A histidine flanked by arginines marked the binding site on the target, a phosphohistidine phosphatase from Urinicoccus. A minibinder of 66 residues was mutated against this site, and each mutant was made from and compared with the best design so far, the incumbent. All structures and binding outcomes here were computed predictions, with no experiment behind them.

Target sequence: MILYLIRHGKTVDFDEKGRPLGDKGRYVSQEGLEELRESFESLKEEIQGEECRIFTSPYYRTRQTAKVLQEVLGLPVEVKTFKEVTQAFYLKECLDEVREKIVCVISHEPYISQMIWDLTKRNERVPMGSIHKIEIDQ

Starting binder: SLEAIAAFLQTANADEVPGQLVFSAVKGLKELADRGNKRALEILREAARSPEVDPDFRDAIRTVLQ

Here is the predicted structure of the unmutated complex.
């Protein structure tokens, strides 16, 4: 199985009065959406039409990112709630339900860094819009 | 030292720093702040409003401080 961990695109973080939008209000910018499309077209070519499942956390910025991926791949998106604690545990439950060869999980920090560490023991940088490929033996 | 951690957190952006290291620093500072360390609390508050800190980390720090 191949897992792609995807951080949401570049966000708008403040409203027009300079107030923080916060965890519920932050959204992917137009520039961020355009960058995601280019990145996901490359991912589509790498996947080469293999069967794929798409999961996203429930935030505005992650749902926007998932919509772009859905549009590029032509696939449905499933919303899963990620718990702040035991992220590797909830990821395993998602993966146990999957028969497809490829899984895309769209999330945010710090949970992507935690998942990468739990699966690979690497500390990786996770910029907005990044895609992290992990091969999982089943 | 607290001041080394403060310098690290004030510029914690995802292009330069692995998020796991940021998360560890935040947890350590929270433990000190809960024991009454005023400098640790100030460091967390400053990072939570720093535009150089990754906005996901800013939101995570705000949640920790609630």
């Amino acid at each position: 199985m191949i897992l792609y961990l995807i951080r949401h695109g570049k966000t708008v973080d403040f409203d027009e009065k300079g107030r923080p939008l916060g965890d519920k209000g932050r959204y992917v910018s137009q520039e961020g959406l355009e960058e995601l499309r280019e990145s996901f077209e490359s991912l589509k070519e790498e996947i080469q039409g293999e069967e794929c499942r798409i999961f996203t956390s429930p935030y505005y910025r992650t749902r926007q990112t998932a919509k772009v991926l859905q549009e590029v791949l032509g696939l449905p998106v499933e919303v899963k709630t990620f718990k702040e604690v035991t992220q590797a545990f909830y990821l395993k439950e998602c993966l146990d339900e999957v028969r497809e060869k490829i899984v895309c999980v769209i999330s945010h920090e710090p949970y992507i860094s935690q998942m990468i560490w739990d699966l690979t023991k690497r500390n990786e940088r996770v910029p907005m819009g990044s895609i992290h490929k992990i091969e999982i033996d089943q | 030292s607290l001041e080394a951690i403060a310098a690290f957190l004030q510029t914690a952006n995802a292009d330069e720093v692995p998020g796991q290291l940021v998360f560890s620093a935040v947890k350590g500072l929270k433990e000190l702040a809960d024991r009454g360390n005023k400098r640790a609390l100030e460091i967390l508050r400053e990072a939570a409003r720093s535009p150089e800190v990754d906005p996901d980390f800013r939101d995570a720090i705000r949640t920790v401080l609630q």

At the start, binder D56 in helix 4 hydrogen-bonded to that histidine, target H8, and formed salt bridges with target R7, R26 and R61. The binder's helix 2 lay against target P110, S113 and Q114, while the loop before it ran along target N123, E124 and R125.

## Mutant 1: E16D+P55H

The backbone of binder loop residue E16 hydrogen-bonded to target R125, and P55 in helix 4 rested against target D13, R26 and M128. The predicted effect of E16D+P55H was a large impairment.

D16 kept the backbone bond. H55 hydrogen-bonded to target D13 and touched F14 and R26 but left M128, while binder D59 lost its bond to the backbone of target D23. Proline's rigidity may have helped seat helix 4, although neither mutation was tested alone.

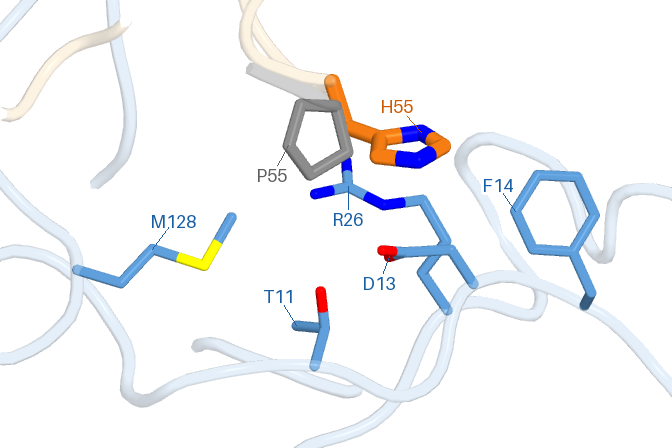
P55H beside target D13, F14, R26 and M128, with the old side chain gray, the new one orange and target residues blue. Each close-up shows one of several predicted models, with close polar atoms joined by dashes; some don't hold up in repeat predictions, and the text doesn't count them.

## Mutant 2: F57K

Binder F57, in helix 4, laid its ring against target E109 and P110. What F57K did to predicted binding was weaken it.

The lysine found no lasting partner, even with target E109 nearby. New hydrogen bonds elsewhere, to target N123 and R125, apparently could not make up for the nonpolar surface that the ring had covered.

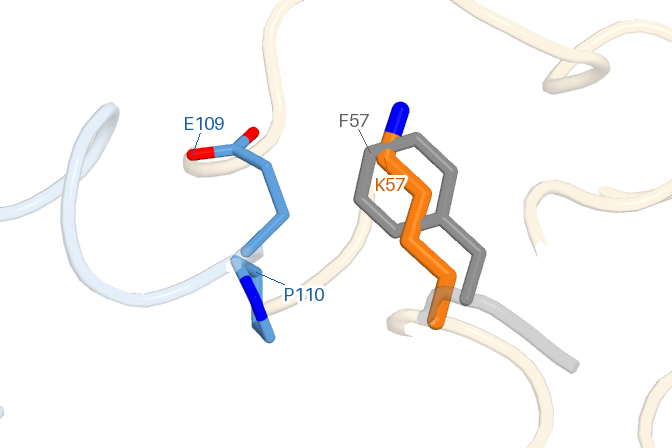
F57K with target E109 and P110.

## Mutant 3: P55Q+R62I

Both mutations fell in binder helix 4, where P55 met target D13, R26 and M128, and R62 grazed target P20. The P55Q+R62I mutant was modelled to bind worse than the incumbent.

Q55 retained target D13 and R26, and I62 made no stable contact. As with histidine at position 55, the contact with target M128 and the hydrogen bond from binder D59 disappeared. The repetition suggested a role for the proline without proving one.

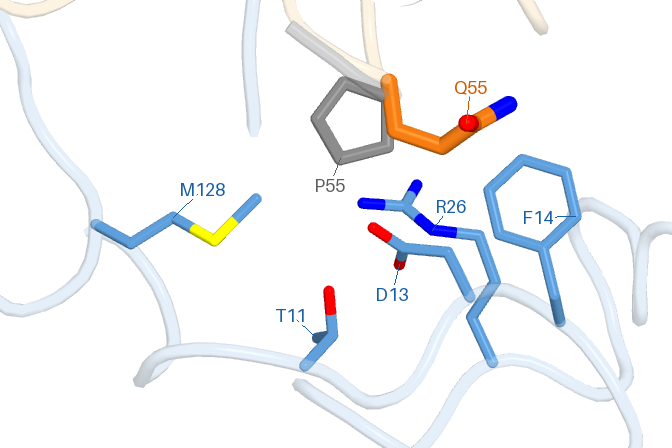
P55Q among target D13, F14, R26 and M128.

## Mutant 4: A14Y+F23Y

Binder loop residue A14 only brushed target R7, R125, V126 and P127, whereas F23 in helix 2 leaned on target P110 and Q114. With A14Y+F23Y, predicted binding came out stronger, and this mutant became the incumbent.

Y14 had no steady contact and Y23 kept only target P110, so the tyrosines' own contacts did not explain the gain. Nearby residues may have settled more favorably: binder E16 gained a salt bridge to target R125, and binder D15 and Q20 reached target P127 and N123, respectively.

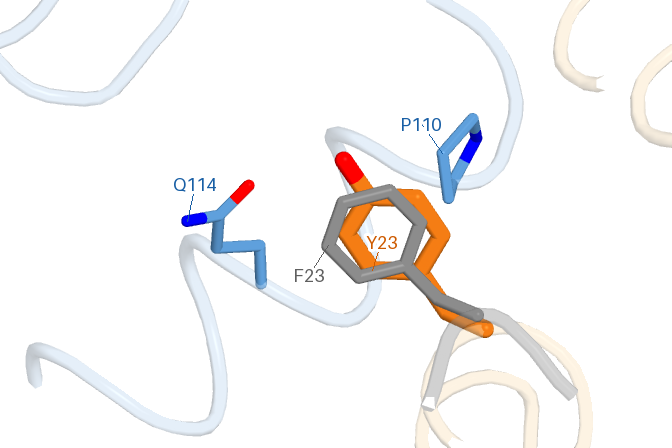
F23Y with target P110 and Q114.

## Mutant 5: P18N+D56E

Binder loop residue P18 touched target N123, while D56 engaged target H8, E109 and the arginines R7, R26 and R61. In the prediction, P18N+D56E left the binder holding the target far less tightly.

The binder took a different pose, in which neither new residue kept a contact. Glutamate preserved the charge, but its extra methylene may have misplaced the carboxylate among closely spaced partners. Loss of the loop proline could also have contributed.

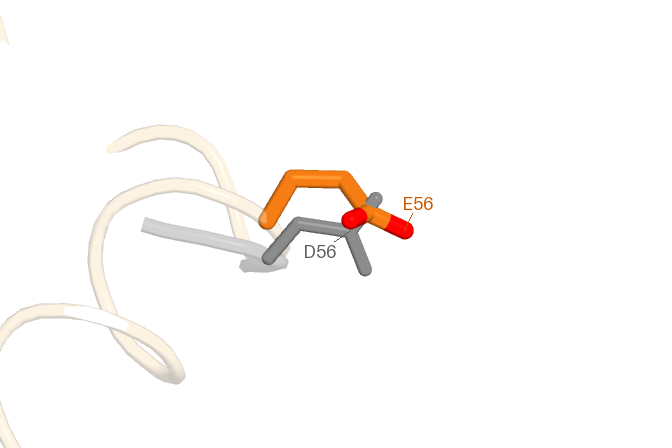
D56E, with the old binder laid onto the new pose and no target residue near enough to draw.

## Mutant 6: Q20N

Binder Q20, in helix 2, lay against target S113, W117 and N123. Compared with the incumbent, the Q20N mutant ranked higher for predicted binding and was carried forward.

N20 gave up target W117 but stayed against S113, and it hydrogen-bonded to the S113 backbone and to N123. Shortening the side chain by one carbon probably placed the same amide where it could pair with the target's polar groups.

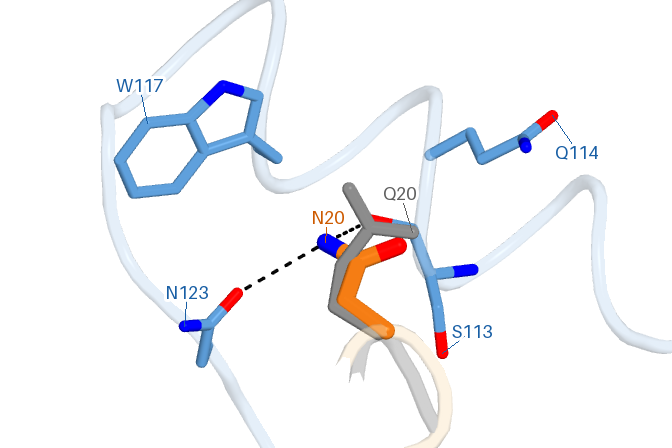
Q20N among target S113, Q114, W117 and N123.

## Mutant 7: N20P+Y23R

In binder helix 2, N20 made those hydrogen bonds and Y23 now rested on target P110 and Q114. For N20P+Y23R, the forecast was a severe impairment.

Binder P20 merely touched target S113, and R23 touched only target P110. Proline could not replace the amide's bonds, and arginine lacked an aromatic ring, so either mutation might have caused the loss.

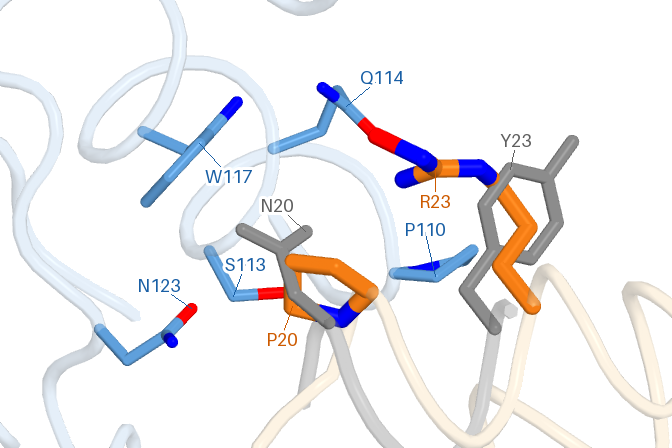
N20P+Y23R with target P110, S113, Q114 and N123.

## Mutant 8: K27I+D54E

Binder K27 in helix 2 skimmed target Q114, and loop residue D54 formed a salt bridge with target R7. What K27I+D54E did to computed binding was strengthen it, and both mutations were kept.

I27 made no lasting contact, and E54 preserved the bridge. Binder P18 gained target E124, while binder N20 gained target Q114 and now bonded to S113 through its own backbone. A longer reach toward the arginine, or the removal of a positive charge, may have helped, but the two effects were not separated.

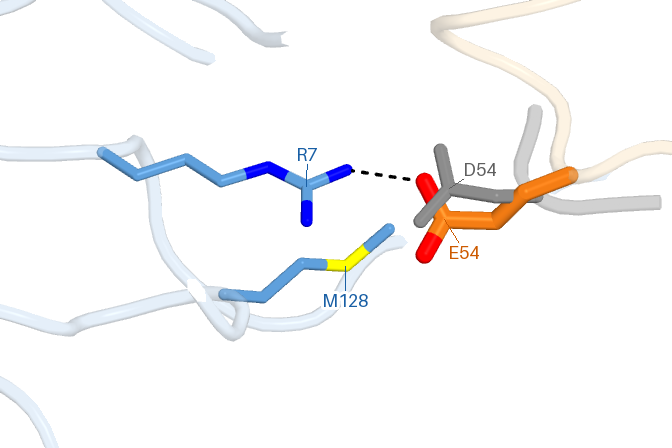
D54E with target R7 and M128.

## Mutant 9: D59S

Binder D59, in helix 4, formed salt bridges with target R26 and R61 but also sat against the like charge of target D23. The D59S mutant was expected to bind about as well as the incumbent, which stayed in place.

S59 hydrogen-bonded to target D23 and made neither bridge. Relief of repulsion and the new bond plausibly balanced the lost attraction.

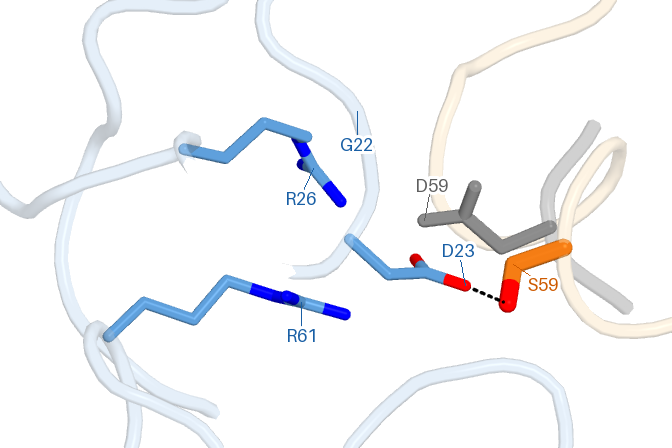
D59S among target G22, D23, R26 and R61.

## Mutant 10: G19R

Binder G19, in helix 2, made only glancing contact with target E109, P110, S113 and E124. With G19R, modelled binding came out much weaker than for the incumbent.

The pose changed, leaving R19 with a backbone hydrogen bond to target N123. Glycine had probably allowed the helix to approach closely, at a spot with no room for a long side chain.

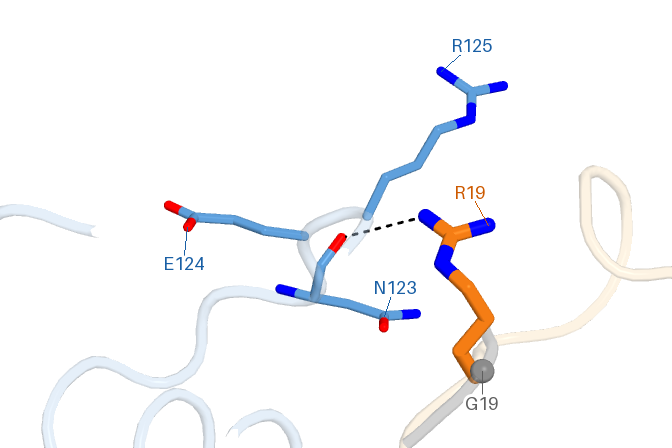
G19R near target N123, E124 and R125, with the old binder laid onto the new pose.

## Mutant 11: D56Y+R58Y

In binder helix 4, D56 held target H8, E109 and the three arginines, whereas R58 had no regular partner. D56Y+R58Y was predicted to leave the binder far more loosely attached.

No reliable pose emerged, so new contacts could not be assigned. A bulky, neutral ring seemed a poor replacement for a carboxylate in a positively charged pocket, although the share owed to R58Y remained unknown.

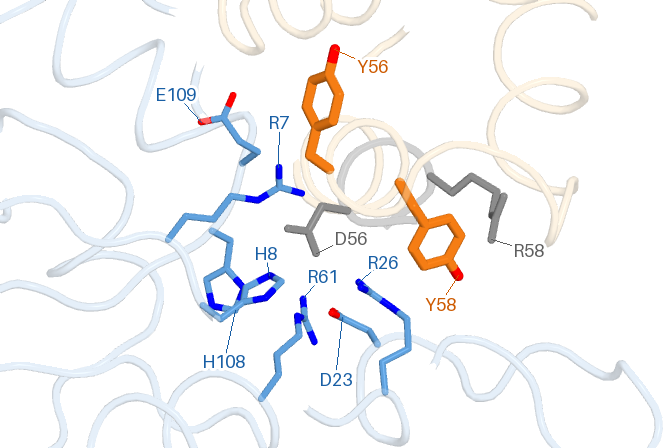
D56Y+R58Y laid onto the earlier design's pose, near target R7, H8, R26 and R61.

## Mutant 12: N20D+Y23R

Binder N20 engaged target S113, Q114 and N123, and Y23 now covered target P110, Y111 and Q114. Set against the incumbent, N20D+Y23R ranked far lower for predicted binding.

This mutant could not be placed with confidence either. Two new charges on a largely uncharged patch may have been costly to strip of water, but no contacts were available to support that reading.

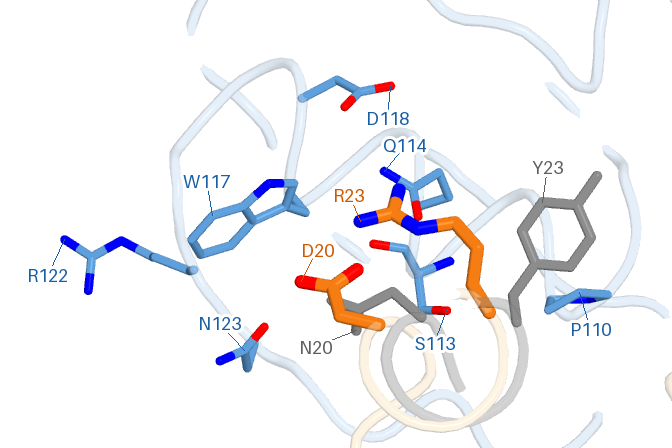
N20D+Y23R laid onto the earlier design's pose, near target P110, S113, Q114 and N123.

## Mutant 13: D15Y+L21I

Binder loop residue D15 lightly touched target R125, and L21 in helix 2 just reached target N123. The computed verdict on D15Y+L21I was an impairment.

Y15 made a backbone hydrogen bond to target R125, and I21 remained marginal. The backbone bond to target S113 passed from binder N20 to G19, and binder P18 lost target E124. A small shift of helix 2 was possible, but the contacts gave no clear explanation.

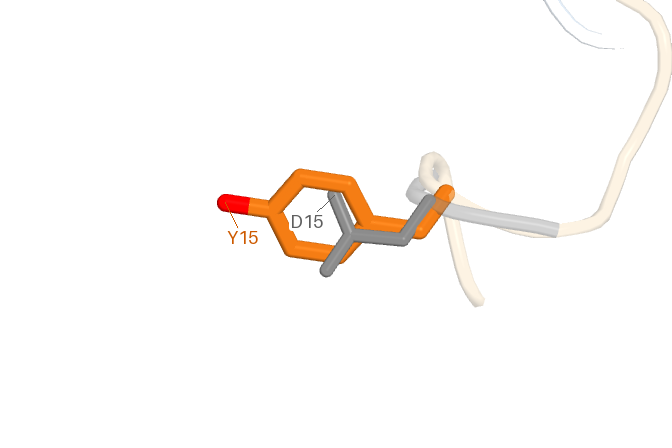
D15Y, with no target residue near enough to draw.

## Mutant 14: Y23H

The ring of binder Y23 spanned target P110, Y111 and Q114. What Y23H did to expected binding was weaken it.

H23 reached only target P110. Binder N20 gained target W117 but lost Q114 and its backbone bond to S113, and binder P18 lost target E124. The smaller, more polar ring seemed to cover too little of the patch to keep its neighbors seated.

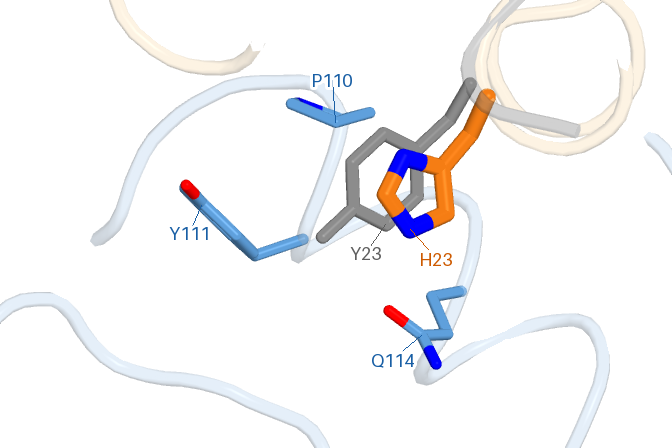
Y23H with target P110, Y111 and Q114.

## Mutant 15: Y23V

Valine replaced the same binder tyrosine over target P110, Y111 and Q114. The Y23V mutant was predicted to bind much worse.

V23 kept only target P110. Binder P18 and N20 lost the same contacts as with histidine, though N20 gained a bond to the backbone of target S113. Hydrophobicity alone appeared insufficient without the reach and flat face of a ring, and valine's branching may also have strained the helix.

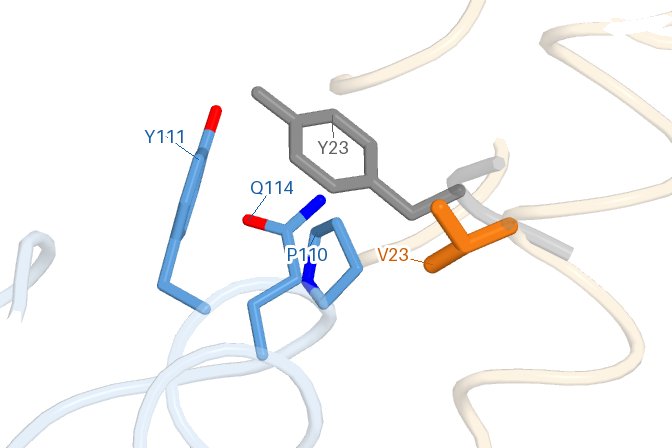
Y23V with target P110, Y111 and Q114.

## Mutant 16: Y23R

Arginine, this time as a single mutation, replaced binder Y23 against target P110, Y111 and Q114. With Y23R, computed binding came out far weaker than for the incumbent.

R23 touched target P110 and Q114 and even hydrogen-bonded to Q114, but it lost Y111, and binder P18 and N20 again shed contacts. A flexible, charged chain apparently could not stand in for the ring. Y23R might therefore have sufficed to spoil mutants 7 and 12, leaving the separate costs of N20P and N20D unknown.

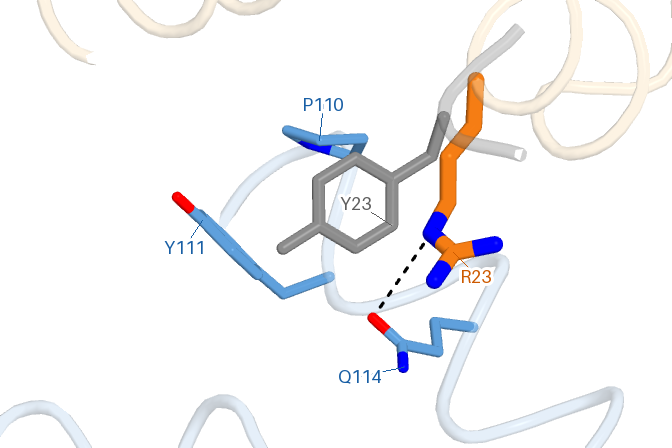
Y23R with target P110, Y111 and Q114.

## What the target favored

The best design was mutant 8, which carried A14Y+Q20N+F23Y+K27I+D54E. It was predicted to bind far better than the starting design, through a confidently modelled interface.

Final binder: SLEAIAAFLQTANYDEVPGNLVYSAVIGLKELADRGNKRALEILREAARSPEVEPDFRDAIRTVLQ

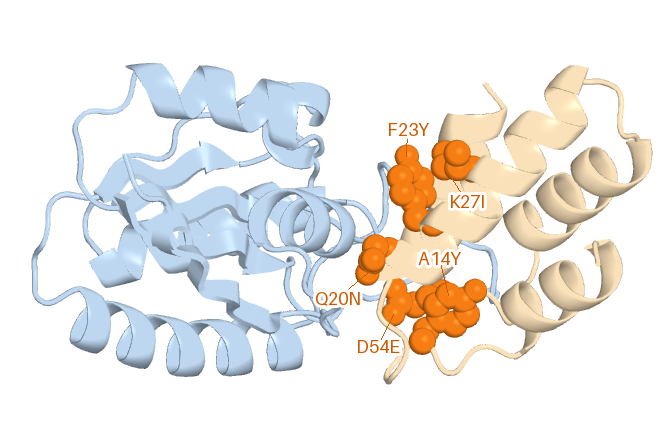
The whole final complex, with the target pale blue, the binder pale orange and side chains that differ from the start as orange spheres.

The predictions favored a binder that engaged two neighboring surfaces. At the charged pocket, binder D56 met target H8, R7, R26 and R61, supported by an acid at position 54 and a proline at 55. Both mutants that replaced D56 fared far worse, though each carried a second mutation. Binder position 59, between opposing target charges, accepted either aspartate or serine.

Around target P110, the predictions favored broad aromatic rings, with phenylalanine at binder position 57 and tyrosine at 23. Beside these, they favored glycine at 19 for close approach and asparagine at 20 for hydrogen bonds to target S113 and N123, with binder E16 and P18 holding the adjacent target loop. They disfavored positively charged replacements for either ring, smaller side chains at 23 and bulk at 19, even when the replacement made a new hydrogen bond.